The target is a DUF1232 domain-containing protein from the Bacteroidota/Chlorobiota group.

Target sequence: MGNYGRSEKDRQLTVDELTQGIAPEDEDEILDLVDRKLAERRRKHPIRTLLSDVGLLTRMVRDRTFSLAWSSRAVILGALLYFVLPTDATPDFLPVIGYLDDTVVLGIVIRRLSAEIDNYRLHLARR

Starting nanobody, numbered sequentially along the chain: DVQLQASGGGSVQAGGSLRLSCVASQNILRYAIVGWYRQVPGSQRERVALIAGDIILYAGSVEGRFTISRDNAKNSIYLQMNNLKPEDSAVYYCRALNFGSYWGQGTQVTVSS

Here is the predicted structure of the unmutated complex.
Amino acid sequence: MGNYGRSEKDRQLTVDELTQGIAPEDEDEILDLVDRKLAERRRKHPIRTLLSDVGLLTRMVRDRTFSLAWSSRAVILGALLYFVLPTDATPDFLPVIGYLDDTVVLGIVIRRLSAEIDNYRLHLARR
Amino acid sequence: DVQLQASGGGSVQAGGSLRLSCVASQNILRYAIVGWYRQVPGSQRERVALIAGDIILYAGSVEGRFTISRDNAKNSIYLQMNNLKPEDSAVYYCRALNFGSYWGQGTQVTVSS
């Protein structure tokens, strides 16, 4: 939906930028802010696919019984950080993703992590 | 590039008040998760209060006593600390997070009983 005509190189640049400032110690703060923003957005006429994608990624990171490499966890946390930031127009700090809406960023991340998401679905089915 | 300068710490008796200020060298605070953290020697730095857009989070130990605020025109955030207790004694740091992580230098708060 916002990534028509995007190349694999452009998608990789997006992923790279999403992870550049992510540290493991930021995880709880990002997830706590996501929880608050999801609750607010659900009350204010939510974009259902966006919130469903945010919910999925949050569950994957929070499920400590699911094996997820740091590189994949960092991509998820970067997308969630972008979702909670107060504006999506910060070109000075984010020359690639600052011009993308949340739906485009999440779509790129979902595509990038399709194998991990499939594995998570199997993980849930085997419980 | 981005520098945060915290100020307003000091010594106060229990029950007293202090107001911390943090000014950014660039217009970044409206585009970031901003907040205050504190650290007692020998412990990990702990979150005190955060602002992300319209969302505000407080640590349970300070809720009702501390108020975080932001003034985008002055590139500043503040922490109003009321009814201070000796366990609030710590070095307080301000932070901005937006895919860069920027920390201010600490300001000491000491609350005597």
């Amino acid at each position: 939906m916002g990534n028509y005509g995007r190349s694999e190189k452009d998608r990789q640049l997006t992923v790279d930028e999403l992870t550049q400032g992510i540290a493991p110690e930021d995880e709880d703060e990002i997830l706590d802010l996501v929880d608050r923003k999801l609750a607010e957005r659900r009350r204010k006429h939510p974009i259902r696919t966006l919130l469903s994608d945010v919910g999925l990624l949050t569950r994957m990171v929070r499920d400590r019984t699911f094996s997820l490499a740091w590189s994949s966890r960092a991509v998820i946390l970067g997308a969630l950080l972008y979702f909670v930031l107060p504006t999506d127009a910060t070109p000075d700090f984010l020359p690639v993703i600052g011009y993308l809406d949340d739906t485009v960023v999440l779509g790129i991340v979902i595509r990038r992590l399709s194998a991990e998401i499939d594995n998570y679905r199997l993980h849930l089915a085997r419980r | 590039d981005v520098q945060l300068q915290a100020s307003g710490g000091g010594s106060v008796q229990a029950g007293g008040s202090l107001r911390l200020s943090c000014v950014a060298s660039q217009n970044i605070l409206r585009y970031a998760i901003v907040g205050w953290y504190r650290q007692v020697p020998g412990s990990q730095r702990e979150r005190v209060a955060l602002i992300a857009g319209d969302i505000i989070l407080y640590a349970g130990s300070v809720e009702g006593r501390f108020t975080i605020s932001r003034d985008n025109a002055k590139n500043s955030i503040y922490l109003q600390m009321n009814n201070l207790k000796p366990e609030d004694s710590a070095v307080y740091y301000c932070r901005a997070l937006n895919f860069g992580s920027y920390w201010g230098q600490g300001t000491q708060v000491t609350v005597s009983s």

All structures and outcomes here are computed rather than measured, and real binding may differ.

What does F99V, in the nanobody's CDR3, do to the starting design?

Prediction: It is expected to give a weaker binder. F99 lies against a broad, mostly hydrophobic target patch that includes L18, I22, L81, Y82 and L85. Valine trades all this for the target's F93, and binder N98 loses target L85. Valine is probably too short to fill the site.

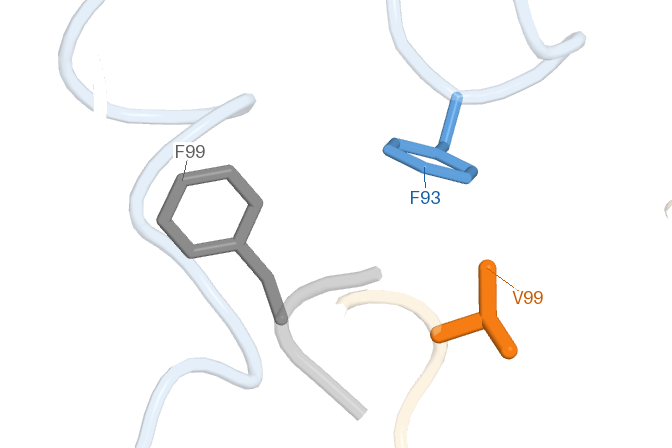
F99V near target F93, with the old binder laid onto the new pose, the old side chain gray, the new one orange and target residues blue. Dashes in these pictures mark polar contacts in a single prediction; the text counts only contacts that most of the models share.

How does F99Y fare together with G53S and I55S in CDR2?

Prediction: This variant is inferior by the score. It cannot be placed reliably on the target, so its contacts are uncertain. Serine removes the bulk that binder I55 rests against target R36 and K37, and tyrosine brings a hydroxyl to a greasy site, but no single substitution can be blamed.

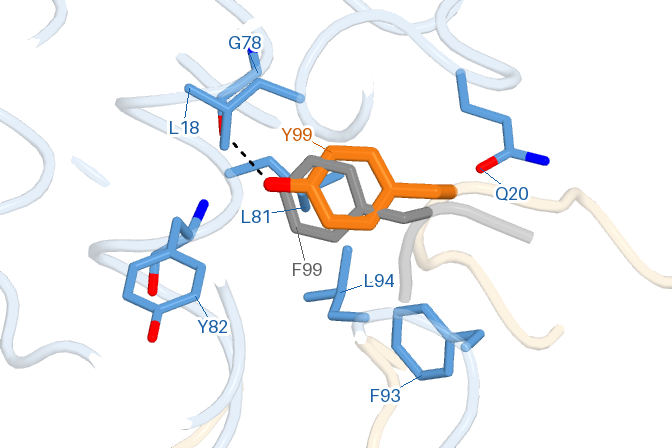
F99Y with target L18, L81, Y82 and F93.

What about L97R, in CDR3?

Prediction: L97R is predicted to boost binding. Leucine only touches target L81. Arginine keeps that contact while adding a salt bridge to target D26 and a hydrogen bond to the backbone of G21. Its long stem and charged tip seem suited to this border between hydrophobic and acidic surface. The variant becomes the working design.

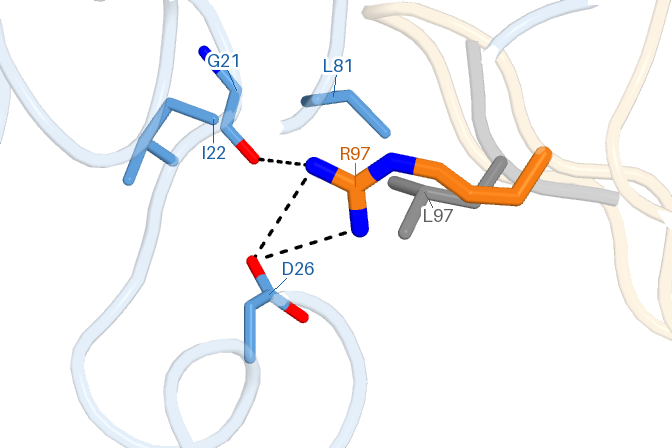
L97R with target G21, D26 and L81.

What follows from A32V and I33Y in CDR1?

Prediction: The pair is superior by the score and is carried forward. Alanine hardly reaches the target, whereas valine meets its L81, V84 and L85. Tyrosine keeps target L33, exchanges L85 for L81, and hydrogen-bonds to E29. Nearby, binder L29 and R30 engage target T90 and D92, though binder I28 and Y31 lose contacts. The gain may come from either substitution or both.

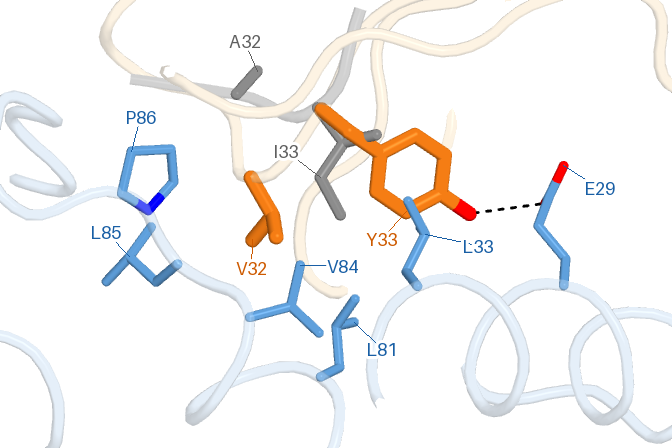
A32V and I33Y with target E29, L33, L81, V84 and L85.

How does this working design respond to F99I?

Prediction: The substitution is predicted to diminish binding. Phenylalanine contacts target L18, G78, L81, Y82 and L94, with a backbone hydrogen bond to G21. Isoleucine rests against Q20 and F93 instead. As with valine, leaving the hydrophobic patch is the likely cost, and F99 stays.

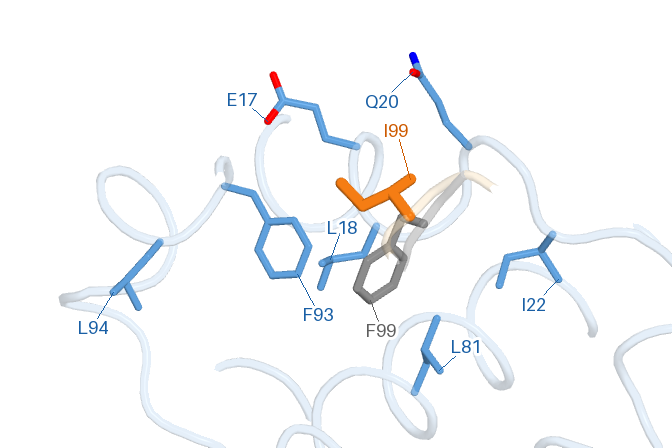
F99I with target L18, Q20, L81 and F93.

What happens with L29A and R30G in CDR1, A52N in CDR2 and G100R in CDR3?

Prediction: The variant is expected to be a stronger binder, and all four enter the working design. The backbone hydrogen bond to target T90 passes from binder position 29 to G30, and the salt bridge to target D92 passes from binder R30 to R100. N52 goes beyond alanine's glancing contact, touching target L33 and hydrogen-bonding to the backbone of V84. Binder N98 also gains target T90 and P91. The added polar contacts plausibly help, though the credit cannot be divided.

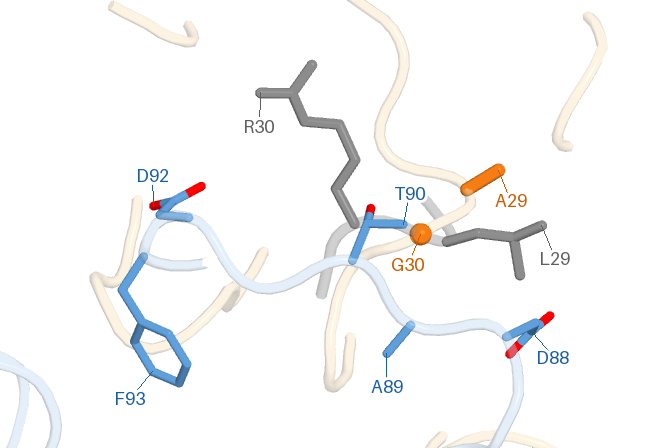
L29A and R30G with target A89, T90 and D92.

And G53V in CDR2, with R95P and R100S in CDR3?

Prediction: The result is far inferior by the score, with no dependable binding arrangement. The substitutions remove the arginines that pair with target D26 and E29 (binder R95) and with D92 (binder R100). Proline may also distort the base of CDR3, and valine adds bulk near target P86. Any of these could contribute.

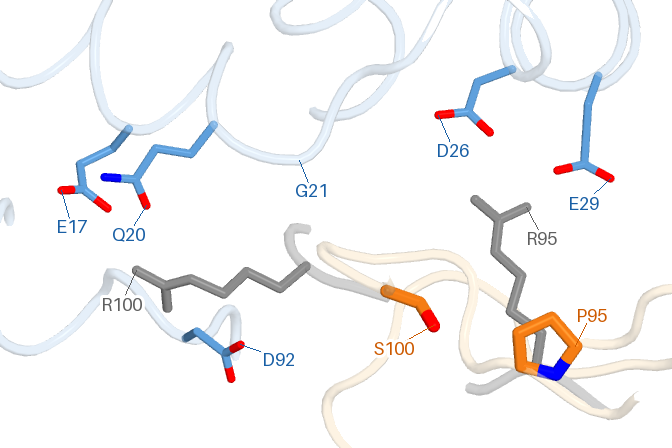
R95P and R100S, laid onto the earlier design's pose, with target D26, E29 and D92.

What comes of combining V32G and Y33I in CDR1 with F99I?

Prediction: Together they are predicted to boost binding, and they form the new working design. G32 only grazes the target, while I33 takes over the contact with target L85 and gives up tyrosine's bond to E29. This time I99 does reach target L18, L81 and Y82, along with F93. Binder N98 gains target L85, and binder R100 now lies against Q20. The contacts do not clearly explain the gain, but isoleucine's fit at 99 appears to depend on its surroundings.

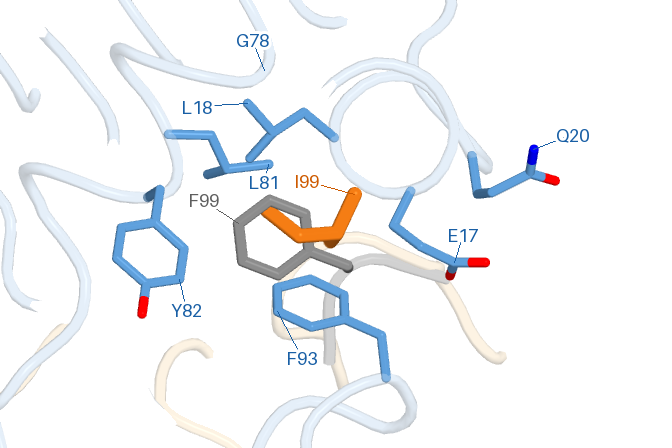
F99I with target L18, L81, Y82 and F93.

How do G30Y, N98I and R100N fare across CDR1 and CDR3?

Prediction: They are expected to make a much weaker binder. G30 and N98 both hydrogen-bond to target T90, whereas their replacements merely lean on P91 and, for isoleucine, F93. N100 loses arginine's contact with target Q20, and binder I99 slips off target L81 and Y82. Hydrophobic contact seems a poor exchange for these bonds, although the three effects are entangled.

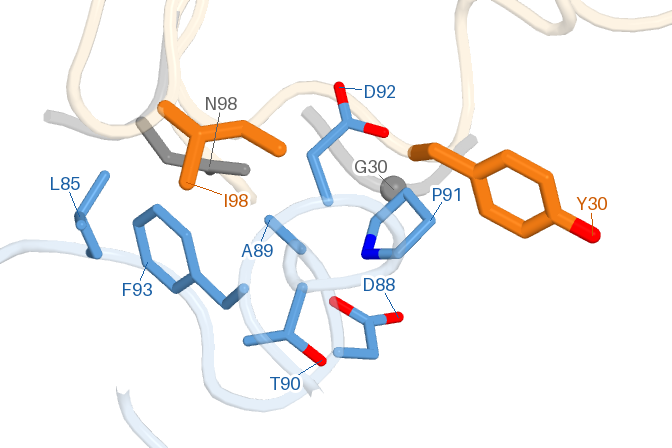
G30Y and N98I with target T90, P91 and F93.

What does R100D do on its own?

Prediction: It is predicted to diminish binding sharply. Aspartate still touches target Q20 and even hydrogen-bonds to it. However, binder G30 loses a bond to target T90, N98 loses target P91, and I99 loses target F93. The likely cause is a negative charge placed near the target's acidic E17 and D92, which one new hydrogen bond cannot offset.

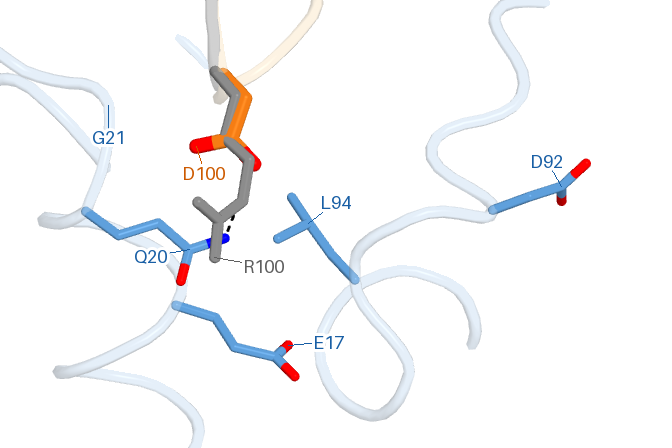
R100D with target E17, Q20 and D92.

What about L50K in CDR2 with R95S in CDR3?

Prediction: By the score, this pair is far inferior, and its position on the target is unresolved. Serine cannot reproduce the salt bridges from binder R95 to target D26 and E29. Lysine puts a charge where leucine lies against target L33 and E29, and it does not appear to compensate. Neither substitution is tested alone.

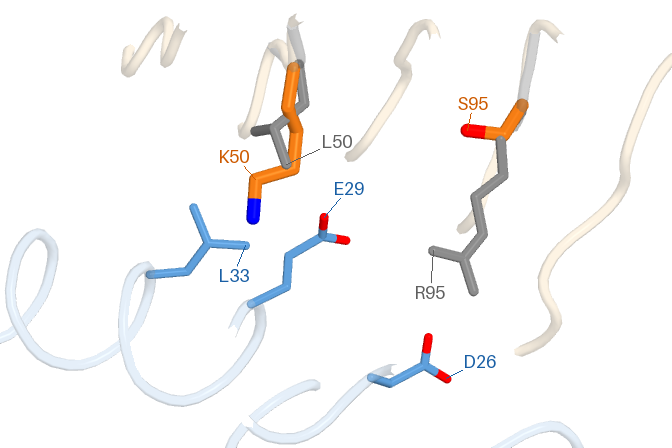
L50K and R95S, laid onto the earlier design's pose, with target D26, E29 and L33.

What results from L50D, N52M and I55Y in CDR2, plus N98S?

Prediction: A much weaker binder is expected, and no trustworthy complex emerges. Aspartate would sit beside target E29, a like charge, and methionine cannot make asparagine's side-chain bond to the backbone of target V84. Tyrosine adds bulk at target R36, while serine may fall short of T90. These are possible reasons only.

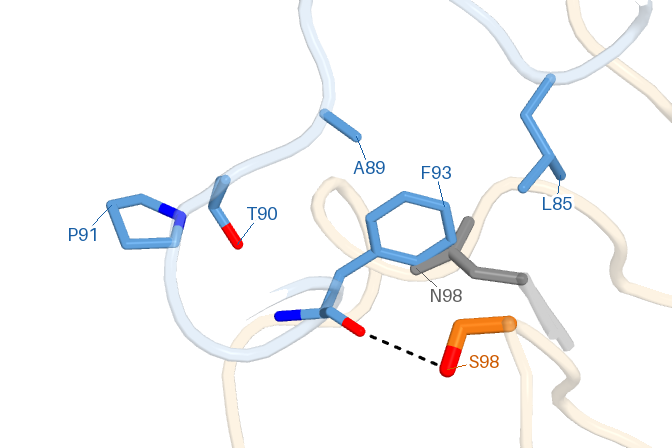
N98S with target L85, T90 and P91.

What if G30R, G32A, R97L and I99F restore four starting residues?

Prediction: The variant is far inferior by the score. Yet R30 bonds to target T90 and D92, A32 remains a light contact, and F99 covers more of the hydrophobic patch than isoleucine. L97 touches target L81 but forfeits arginine's links to D26 and G21. That loss fits the earlier benefit of L97R, though it may not explain the whole drop. A richer set of contacts need not mean a better design.

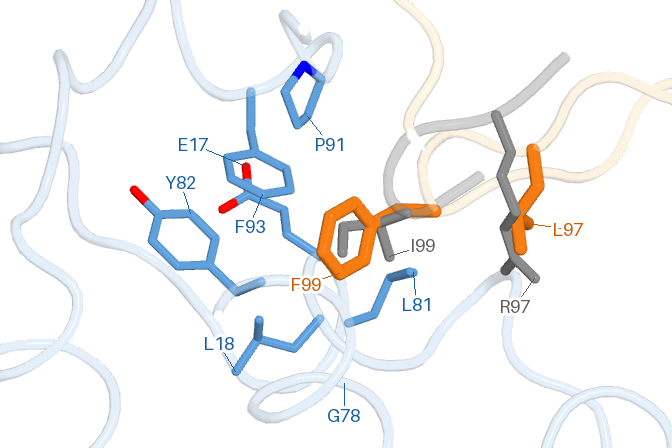
R97L and I99F with target L18, L81, Y82 and F93.

How does I99L compare?

Prediction: It is about level by the score, so I99 is retained. Leucine keeps target L18, L81, Y82 and F93 and adds a backbone hydrogen bond to D92. Binder R100 shifts from target Q20 to D92, while binder Y102 loses its bond there. These equally sized hydrophobic side chains appear interchangeable here.

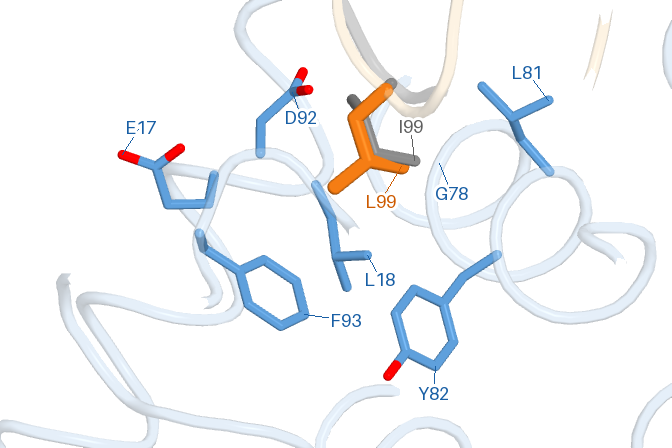
I99L with target L18, L81, Y82, D92 and F93.

And N98V with I99V?

Prediction: The pair is predicted to diminish binding greatly. V98 nestles against the target loop around T90 but lacks asparagine's hydrogen bond to its backbone. V99 keeps target L18 and F93 while losing L81 and Y82. Binder G30 also loses a bond to target T90, and binder R47 its salt bridge to E29. Both substitutions plausibly contribute.

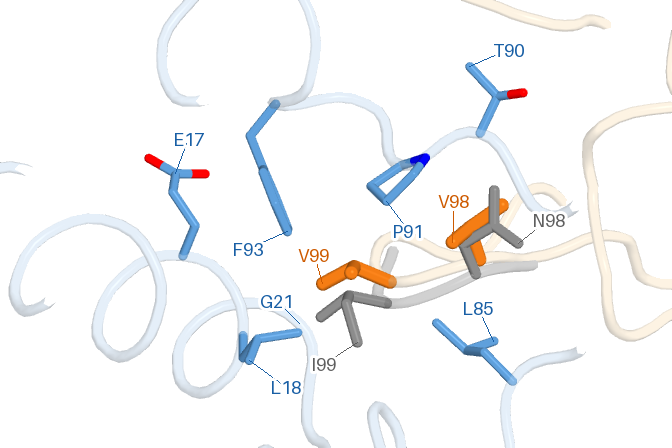
N98V and I99V with target L18, T90, P91 and F93.

What does I55L do in CDR2?

Prediction: Binding is expected to be essentially unchanged, and I55 stays. Either side chain rests against target R36. Binder N52 and L57 lose contact with target L33, while binder D54 moves away from the like-charged target E40, so small losses and gains may cancel.

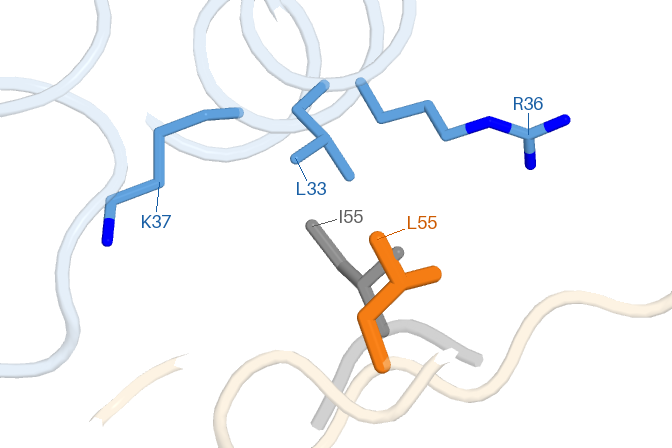
I55L with target L33, R36 and K37.

The best design overall is the one produced by V32G, Y33I and F99I. It is far superior to the start by the score, and its interface is modelled with confidence. Relative to the starting nanobody, it carries L29A, R30G, A32G, A52N, L97R, F99I and G100R.

Final sequence: DVQLQASGGGSVQAGGSLRLSCVASQNIAGYGIVGWYRQVPGSQRERVALINGDIILYAGSVEGRFTISRDNAKNSIYLQMNNLKPEDSAVYYCRARNIRSYWGQGTQVTVSS

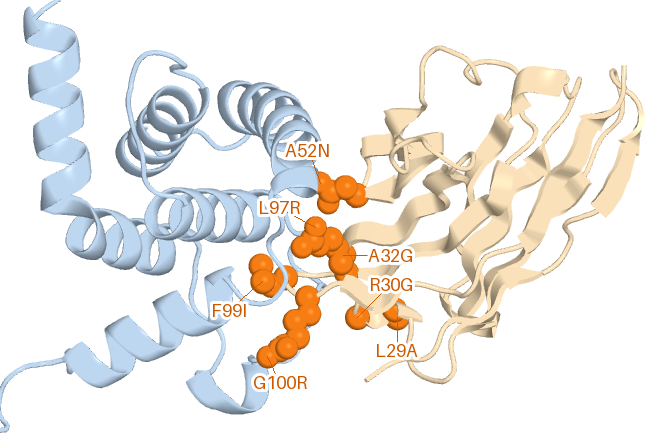
The final complex, with the target pale blue, the binder pale orange and side chains that differ from the start as orange spheres.

What, then, does this target want from a binder? The predictions favor positive charge facing its acidic D26, E29 and D32, supplied by binder R95, R97 and framework R47, with framework Y37 hydrogen-bonding to E29. They also favor arginine at binder position 100. The evidence is most direct at 97 and 100, where single substitutions were compared.

Binder position 99 needs a hydrophobic side chain that reaches target L18, L81 and Y82. Isoleucine or leucine serves in the final setting, although phenylalanine beats isoleucine in an earlier one. The favored design also sets binder I33 against target L85, and binder L50, I55 and L57 along target L33 and R36. Binder G30, N52 and N98 supply hydrogen bonds to target T90 and V84.

The predictions argue against aspartate at binder position 100 and valine at 99. They also discourage replacing binder R95, L50 or N98, though that evidence comes only from variants with several substitutions.